The target is a type II toxin-antitoxin system RelE/ParE family toxin: MIYQVKITPFANRASKKFSPEVKKAAKAALKELAKNPYLGKELQAELSGFWSYKFLRYRIIFKADTQKKAVIVWAVGHRRDIYEAFGGHLLSLSSED

The starting antibody Fv, numbered sequentially along each chain: VH: QVQLQESGPGLVKPSETLSLTCTVSGFSVRSTIIHWVRQAPGKGLEWLGVIDSNRETTYNTPFTSRLTISVDTSKNQFSLKLSSVTAADTAVYYCARETFLVFDHWGQGTLVTVSS VL: EIVLTQSPDFQSVTPKEKVTITCRASQSVYFIVHWYQQKPDQSPKLLIKHGTELASGIPSRFSGSGSGTDFTLTINSLEAEDAATYYCQQALSYPLTFGQGTKLEIK

Backbone model:
Amino acid sequence: MIYQVKITPFANRASKKFSPEVKKAAKAALKELAKNPYLGKELQAELSGFWSYKFLRYRIIFKADTQKKAVIVWAVGHRRDIYEAFGGHLLSLSSED
Amino acid sequence: QVQLQESGPGLVKPSETLSLTCTVSGFSVRSTIIHWVRQAPGKGLEWLGVIDSNRETTYNTPFTSRLTISVDTSKNQFSLKLSSVTAADTAVYYCARETFLVFDHWGQGTLVTVSS
Amino acid sequence: EIVLTQSPDFQSVTPKEKVTITCRASQSVYFIVHWYQQKPDQSPKLLIKHGTELASGIPSRFSGSGSGTDFTLTINSLEAEDAATYYCQQALSYPLTFGQGTKLEIK
Repeated sequence: MIYQVKITPFANRASKKFSPEVKKAAKAALKELAKNPYLGKELQAELSGFWSYKFLRYRIIFKADTQKKAVIVWAVGHRRDIYEAFGGHLLSLSSED
Repeated sequence: QVQLQESGPGLVKPSETLSLTCTVSGFSVRSTIIHWVRQAPGKGLEWLGVIDSNRETTYNTPFTSRLTISVDTSKNQFSLKLSSVTAADTAVYYCARETFLVFDHWGQGTLVTVSS
Repeated sequence: EIVLTQSPDFQSVTPKEKVTITCRASQSVYFIVHWYQQKPDQSPKLLIKHGTELASGIPSRFSGSGSGTDFTLTINSLEAEDAATYYCQQALSYPLTFGQGTKLEIK
């Protein structure tokens, strides 16, 4: 069972700055999420319903639509950039590195 | 204390170029994503385009040949130029900041009238 | 291009009543729909983000629901200051698009 991956303009713009090595790792991470979106970690509180998937020192922030079989990638970036963008909501993920 | 303020001439003659600036404060210009949206009198909202944090632009299809969006980081200013204007370009023009796909802050808007 | 069609275009409503505004997308936008309120002579103001999330400072009488192609903005007990035009907006793909707007007036 394969989910379709949809990447938002925000996530796409962030990925343009990635090195070739990071881009390759990100593609591999997205392929794994397409197979099983539950490989990520569900976020809490104000971010309930969003999920985080770690690759290298980077994070994919996404939401799965199980009825439409789609993974919607909200953000992708280095964990520090994601932490800044989400105002500290990902502190627990940062400490689990 | 995020603020955006549009400015420019209120009247532009047909066939000329409309030039606007959006002056920003309260956040970093370098990482900022700014959209331009316009609204003709009594009409709905129309997305014109965006300049992203990589300084790359995307324009709505009808405007690709006439629209230029740019940024001057030393002045904390974003700019819009629309060439070859007609009466159909009469509108209130807004700049808006994007955060996570959402326009969370808008300027007050500036009316531009295209008239002979 | 993803077309958003709102319904109704216009509604005259009595204070304290429940108001429902719909937004239908020409193709699935999943949950990447936002709602804006615009009062006369003012800039648009964010109400609902990502389909259902209430924006900061917005009264709890406003709520959003839906996913995919069908979205709803609800005002549970209308107040006089809610007289405005409401727009839905999709941000899944460029070009970004808005619904045509729904104008609410108070009887």

All structures and binding changes here come from computational prediction, not from laboratory measurement.

## Mutant 1

Problem: Does VL Leu92Val strengthen or weaken the complex?

Solution: It is predicted to weaken it. This CDR-L3 side chain becomes shorter and beta-branched, but neither design docks reliably, so contacts cannot explain the loss. The starting design remains the parent.

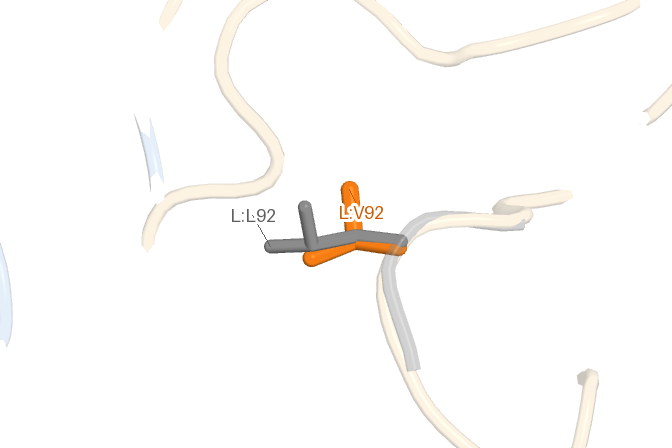
VL Leu92Val, with the old side chain gray and the new orange; target residues, blue in close-ups, are too distant to appear here. These views use one predicted model apiece and draw its polar contacts as dashes; a bond that most other predictions lack is treated as absent in the text.

## Mutant 2

Problem: If we make VH Asn54Asp, do we lose affinity?

Solution: Yes, predicted affinity falls, and the parent stays. CDR-H2 gains a negative charge with little change in shape, but its partners are uncertain before and after.

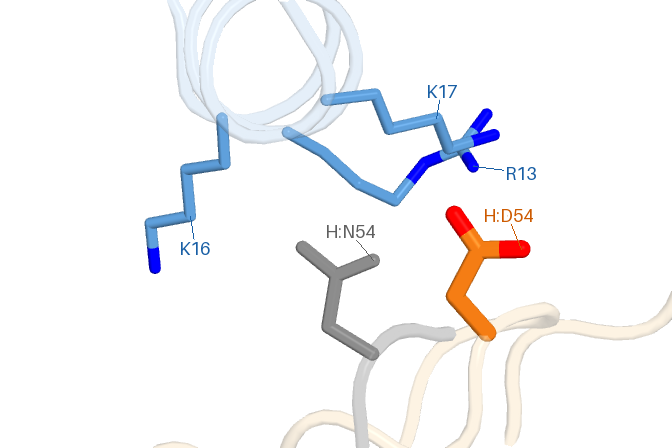
VH Asn54Asp with target Arg13, Lys16 and Lys17.

## Mutant 3

Problem: Make a call on VH Phe100Thr with VL Tyr94Gly: keep, cut, or indifferent?

Solution: Cut; modelled binding worsens. CDR-H3 and CDR-L3 each lose an aromatic ring. That may remove useful packing surface, but there is no dependable structure, and neither mutation is tested alone.

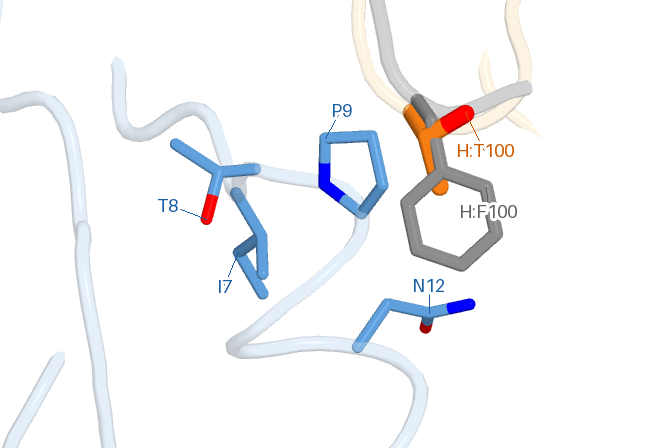
VH Phe100Thr with target Ile7, Thr8, Pro9 and Asn12.

## Mutant 4

Problem: If the binder carried VH Leu101Trp, would its binding get stronger?

Solution: No, it is expected to weaken instead, so the mutation is dropped. The bulky indole may be hard to accommodate in CDR-H3, though the uncertain docking leaves this a guess.

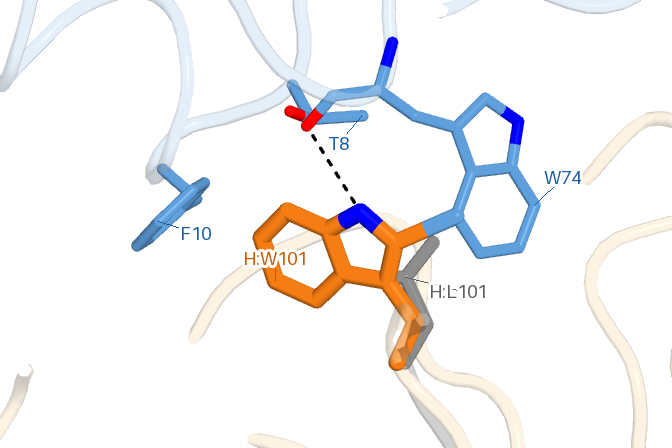
VH Leu101Trp with target Thr8, Phe10 and Trp74.

## Mutant 5

Problem: True or false: VL Ile32Lys strengthens binding.

Solution: False; computed binding gets weaker, and the parent is unchanged. A flexible, charged side chain replaces a hydrophobic one in CDR-L1. The binder still has no settled placement from which to read a cause.

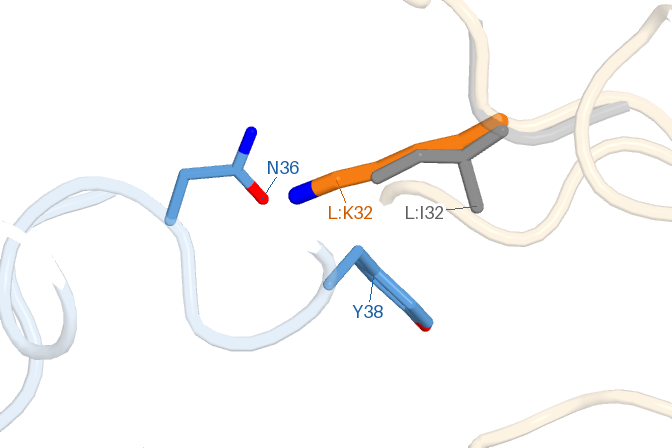
VL Ile32Lys with target Asn36 and Tyr38.

## Mutant 6

Problem: Do VH Glu56Asp and VL Phe31Trp together strengthen or weaken the complex?

Solution: They strengthen it in the prediction, and this mutant becomes the parent. A well-defined binding arrangement now emerges. In CDR-L1, VL Trp31 lies against the target's strand residues Lys63, Ala64, Asp65 and Trp74, while VH Asp56 in CDR-H2 only grazes target Lys16. The larger ring plausibly anchors the binder on these strands, but the gain belongs to the pair.

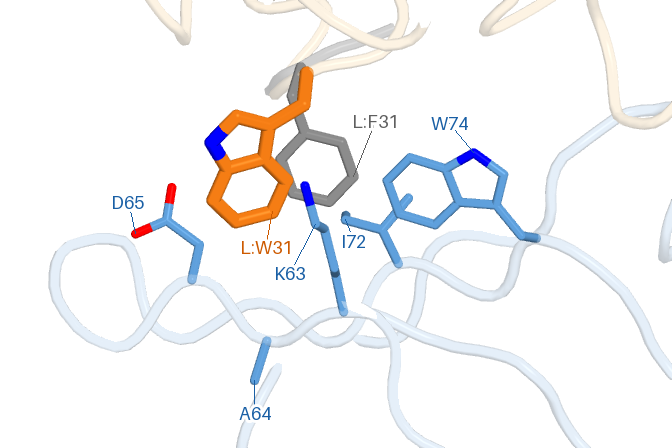
VL Phe31Trp with target Lys63, Ala64, Asp65, Ile72 and Trp74.

## Mutant 7

Problem: If we make VH Asn54Asp and VL Leu92Trp, do we lose affinity?

Solution: Yes, predicted affinity falls sharply, and the pair is discarded. In the parent, VH Asn54 touches and hydrogen-bonds to target Lys17, and VL Leu92 rests against target Lys6. The mutant no longer docks reliably. Crowding by tryptophan is possible, but this comparison alone cannot separate the mutations.

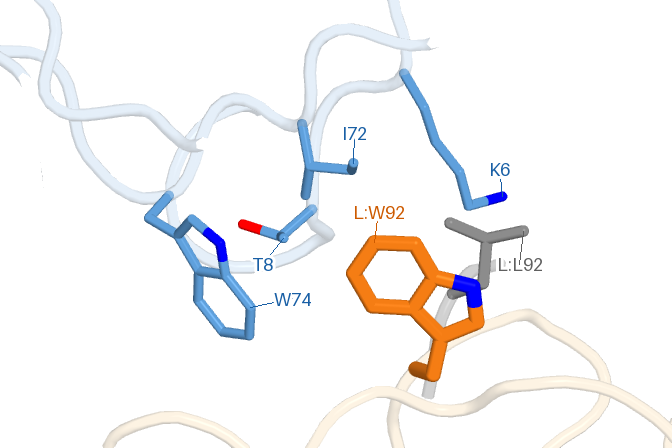
VL Leu92Trp with target Lys6, Thr8, Ile72 and Trp74.

## Mutant 8

Problem: Make a call on VH Phe100Tyr: keep, cut, or indifferent?

Solution: Indifferent; modelled binding is about flat, so the parent stays. VH Phe100 sits among hydrophobic target residues Phe50, Ile61, Trp74 and Phe86. Tyrosine instead meets target Phe10, Ala85, Phe86 and His89, hydrogen-bonding to the Ala85 backbone. Contacts also appear elsewhere, including a hydrogen bond from VL Tyr94 to target Arg13. The new interactions seem to offset the lost packing.

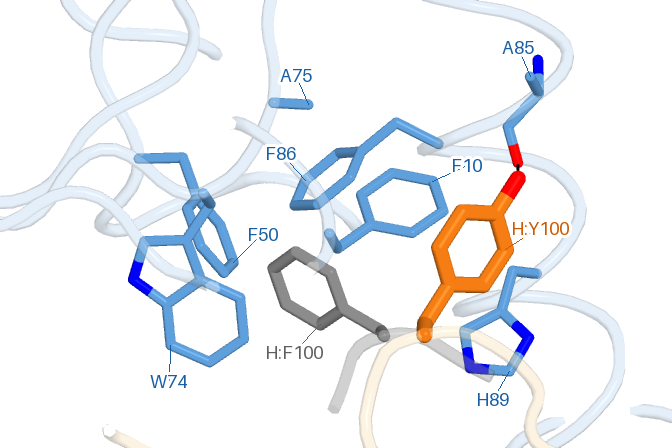
VH Phe100Tyr with target Phe10, Phe50, Trp74, Ala85, Phe86 and His89.

## Mutant 9

Problem: If the binder carried VL Tyr30Leu, would its binding get stronger?

Solution: No, it is predicted to weaken greatly, and tyrosine is retained. In the parent, this CDR-L1 residue covers Ala70 and Ile72 on a target strand; with leucine, the binder's placement becomes uncertain. Hydrophobicity alone apparently cannot replace a broad, flat ring.

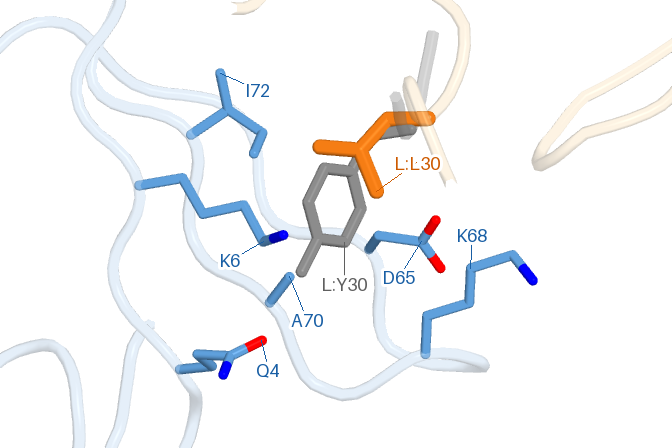
VL Tyr30Leu with target Lys6, Asp65, Lys68, Ala70 and Ile72.

## Mutant 10

Problem: True or false: VH Ser53Val strengthens binding.

Solution: False; computed binding is essentially unchanged, and the mutation is not adopted. Neither side chain at this CDR-H2 position consistently reaches the target, which probably explains the tolerance. Target Arg13 gains a salt bridge with VH Glu98 and a hydrogen bond with VL Tyr94, without evident benefit.

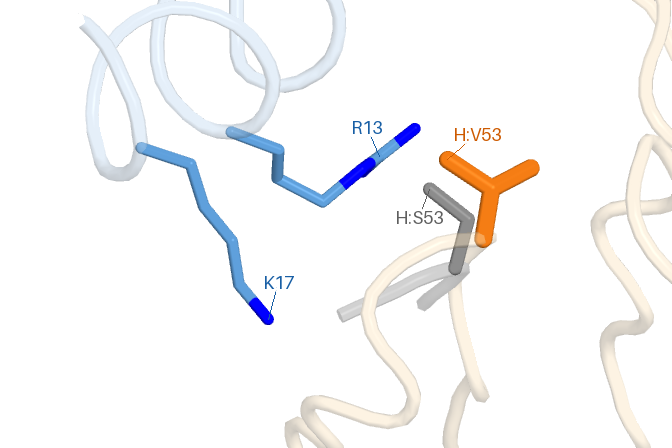
VH Ser53Val with target Arg13 and Lys17.

## Mutant 11

Problem: Does VL Tyr30Ile strengthen or weaken the complex?

Solution: It weakens the modelled complex severely, so the parent stands. Tyrosine's packing against target Ala70 and Ile72 again gives way to uncertain docking. Both aliphatic replacements fare badly, suggesting that this site needs the ring's reach or flatness.

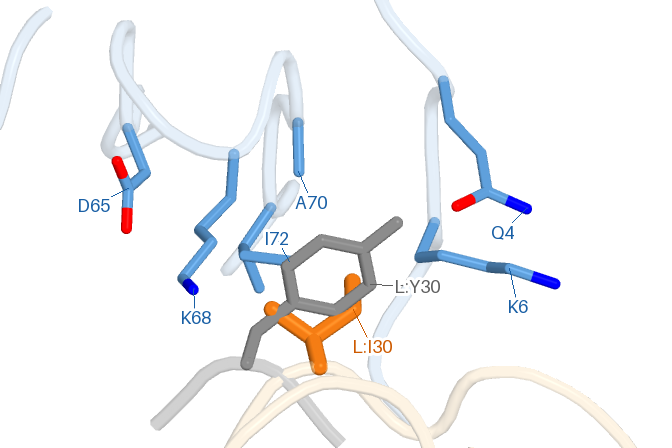
VL Tyr30Ile with target Lys6, Asp65, Lys68, Ala70 and Ile72.

## Mutant 12

Problem: If we make VH Glu98Pro and VH Phe100Met, do we lose affinity?

Solution: Yes, predicted affinity drops steeply, and both are rejected. In the parent, VH Glu98 merely brushes target Phe10, while VH Phe100 engages target Phe50, Ile61, Trp74 and Phe86. The mutant has no trustworthy placement. Proline may distort CDR-H3, methionine may fill the hydrophobic patch poorly, or both.

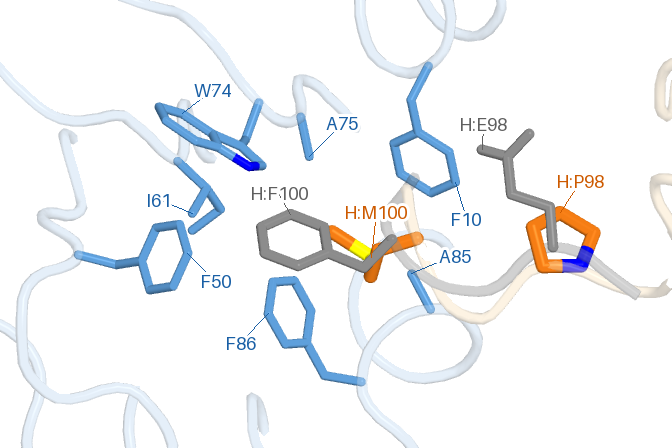
VH Glu98Pro and VH Phe100Met with target Phe10, Phe50, Ile61, Trp74 and Phe86.

## Mutant 13

Problem: Make a call on VH Asn54Asp alone in the current parent: keep, cut, or indifferent?

Solution: Keep; predicted binding improves, giving a new parent. The hydrogen bond to target Lys17 becomes a salt bridge, with packing preserved. VH Asp52 also pairs with target Lys17, and target Arg13 gains a salt bridge with VH Asp56 and a hydrogen bond with VL Tyr94. An acidic CDR-H2 appears to suit this basic helix.

The same mutation hurts in mutant 2, perhaps because the charge helps only once the binder is positioned to use it. Mutant 7 differs from this one only by VL Leu92Trp, which implicates that tryptophan in its loss.

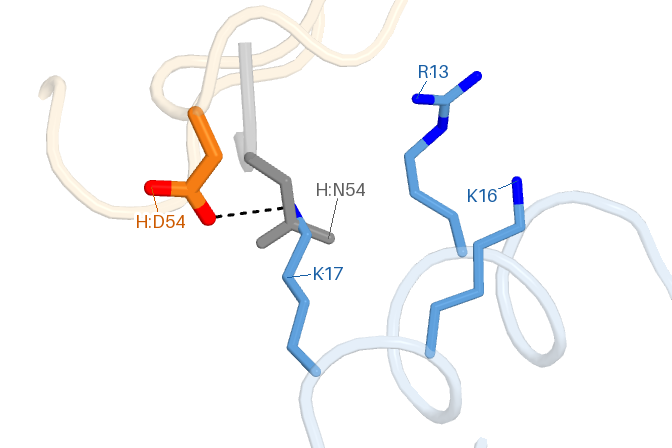
VH Asn54Asp with target Arg13, Lys16 and Lys17.

## Mutant 14

Problem: If the binder carried VL Ile32Val and VL Ala91Ser, would its binding get stronger?

Solution: Yes, it is expected to, and both pass into the parent. VL Val32 keeps isoleucine's contact with target Trp74. In CDR-L3, VL Ala91 skims target Pro9, and serine lightly touches Thr8 as well. VL Trp31 loses contact with target Ile72. These small shifts do not clearly explain the gain, and neither mutation can be credited separately.

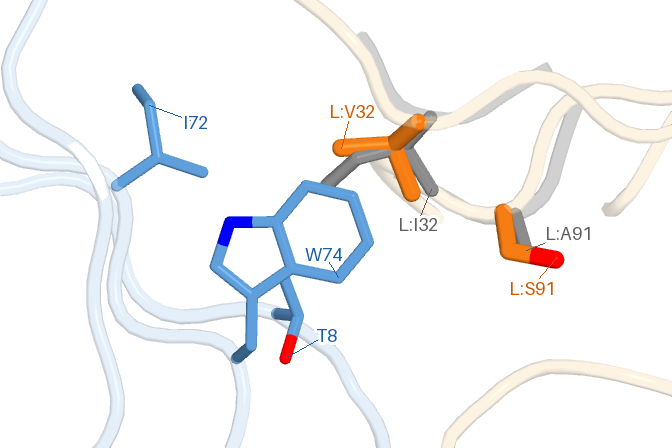
VL Ile32Val and VL Ala91Ser with target Thr8, Ile72 and Trp74.

## Mutant 15

Problem: True or false: VH Leu101Asn strengthens binding.

Solution: True, computed binding improves, and this mutant is the new parent. Leucine at this CDR-H3 position presses against target Thr8, Phe10 and Trp74. Asparagine still packs against the first two and adds hydrogen bonds to Thr8 and the Trp74 backbone. Its compact amide probably satisfies polar groups that leucine can only cover.

Nearby, VL Val32 reaches target Thr8, and VH Glu98 packs against target Phe10 as VH Phe100 loses that contact.

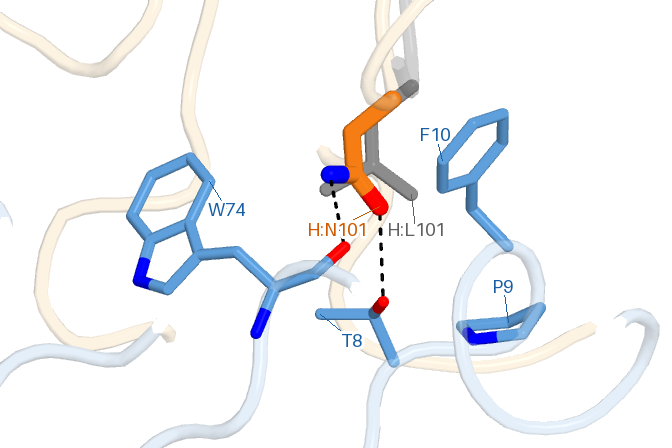
VH Leu101Asn with target Thr8, Pro9, Phe10 and Trp74.

## Mutant 16

Problem: Do VL Tyr30Phe and VL Trp31Phe together strengthen or weaken the complex?

Solution: They are predicted to weaken it, and neither is kept. VL Phe30 preserves tyrosine's contacts with target Lys6, Asp65, Lys68, Ala70 and Ile72. VL Phe31 retains target Lys63, Asp65 and Trp74 but loses Ala64. VL Ser28 also leaves target Lys68, while VH Phe100 regains target Phe10. Reduced coverage by the smaller ring at VL 31 is a plausible cause, though the missing hydroxyl at VL 30 may matter too.

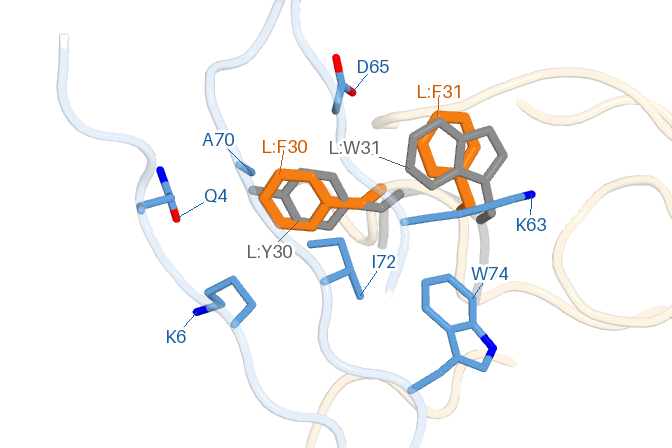
VL Tyr30Phe and VL Trp31Phe with target Lys6, Lys63, Asp65, Ala70, Ile72 and Trp74.

## Mutant 17

Problem: If we make VH Asn101Gln and VL Leu92Phe, do we lose affinity?

Solution: Yes, predicted affinity falls, so the parent stays. VH Gln101 keeps asparagine's hydrogen bonds and adds packing against target Trp74. VL Leu92 lightly contacts target Ile7, Thr8, Pro9 and Ile72, whereas phenylalanine leans on target Lys6. Further hydrogen bonds appear elsewhere, so the contacts do not explain the decline. Glutamine's flexibility or the added bulk at VL 92 could be responsible.

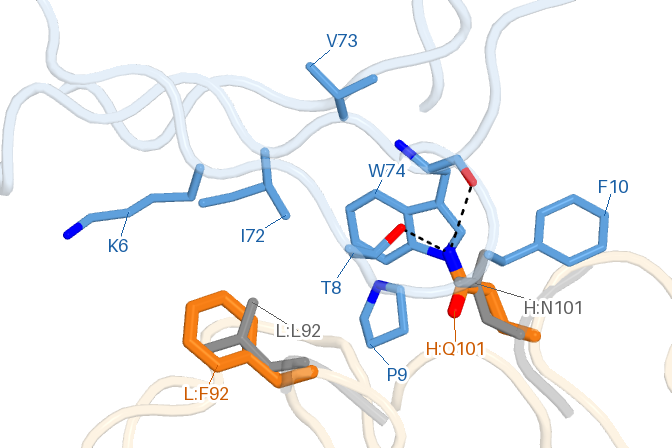
VH Asn101Gln and VL Leu92Phe with target Lys6, Thr8, Pro9, Phe10, Ile72 and Trp74.

## What the target wants

The best design is mutant 15, predicted to bind far better than the start: VH: QVQLQESGPGLVKPSETLSLTCTVSGFSVRSTIIHWVRQAPGKGLEWLGVIDSDRDTTYNTPFTSRLTISVDTSKNQFSLKLSSVTAADTAVYYCARETFNVFDHWGQGTLVTVSS VL: EIVLTQSPDFQSVTPKEKVTITCRASQSVYWVVHWYQQKPDQSPKLLIKHGTELASGIPSRFSGSGSGTDFTLTINSLEAEDAATYYCQQSLSYPLTFGQGTKLEIK

It carries Asn54Asp, Glu56Asp and Leu101Asn in VH, and Phe31Trp, Ile32Val and Ala91Ser in VL.

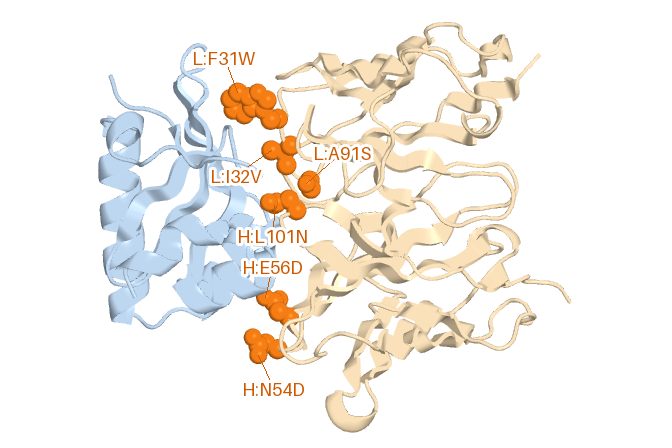
The final complex, with the target pale blue, the binder pale orange and side chains that differ from the start as orange spheres.

The predictions favor broad aromatic side chains over the target's strands: VL Tyr30 against target Ala70 and Ile72, and VL Trp31 against target Lys63 through Asp65 and Trp74. VL Val32 and VL His50 add packing around target Trp74.

In CDR-H3, they favor an aromatic ring at VH 100 for the hydrophobic patch around target Phe50 and Phe86, with tyrosine doing about as well as phenylalanine. Beside it, the short amide of VH Asn101 suits target Thr8 and the Trp74 backbone. Once the binder is seated, they favor an acidic CDR-H2, where VH Asp52, Asp54 and Asp56 meet the basic cluster of target Arg13, Lys16 and Lys17, supported by VL Tyr94.

The predictions argue most clearly against leucine or isoleucine at VL 30 and tryptophan at VL 92. They also disfavor valine at VL 92, lysine at VL 32 and tryptophan at VH 101, though these are tested only in the starting design. Removing the ring at VH 100, placing proline at VH 98, shrinking VL Trp31 and lengthening VH Asn101 all look risky, but each is tested only alongside another mutation.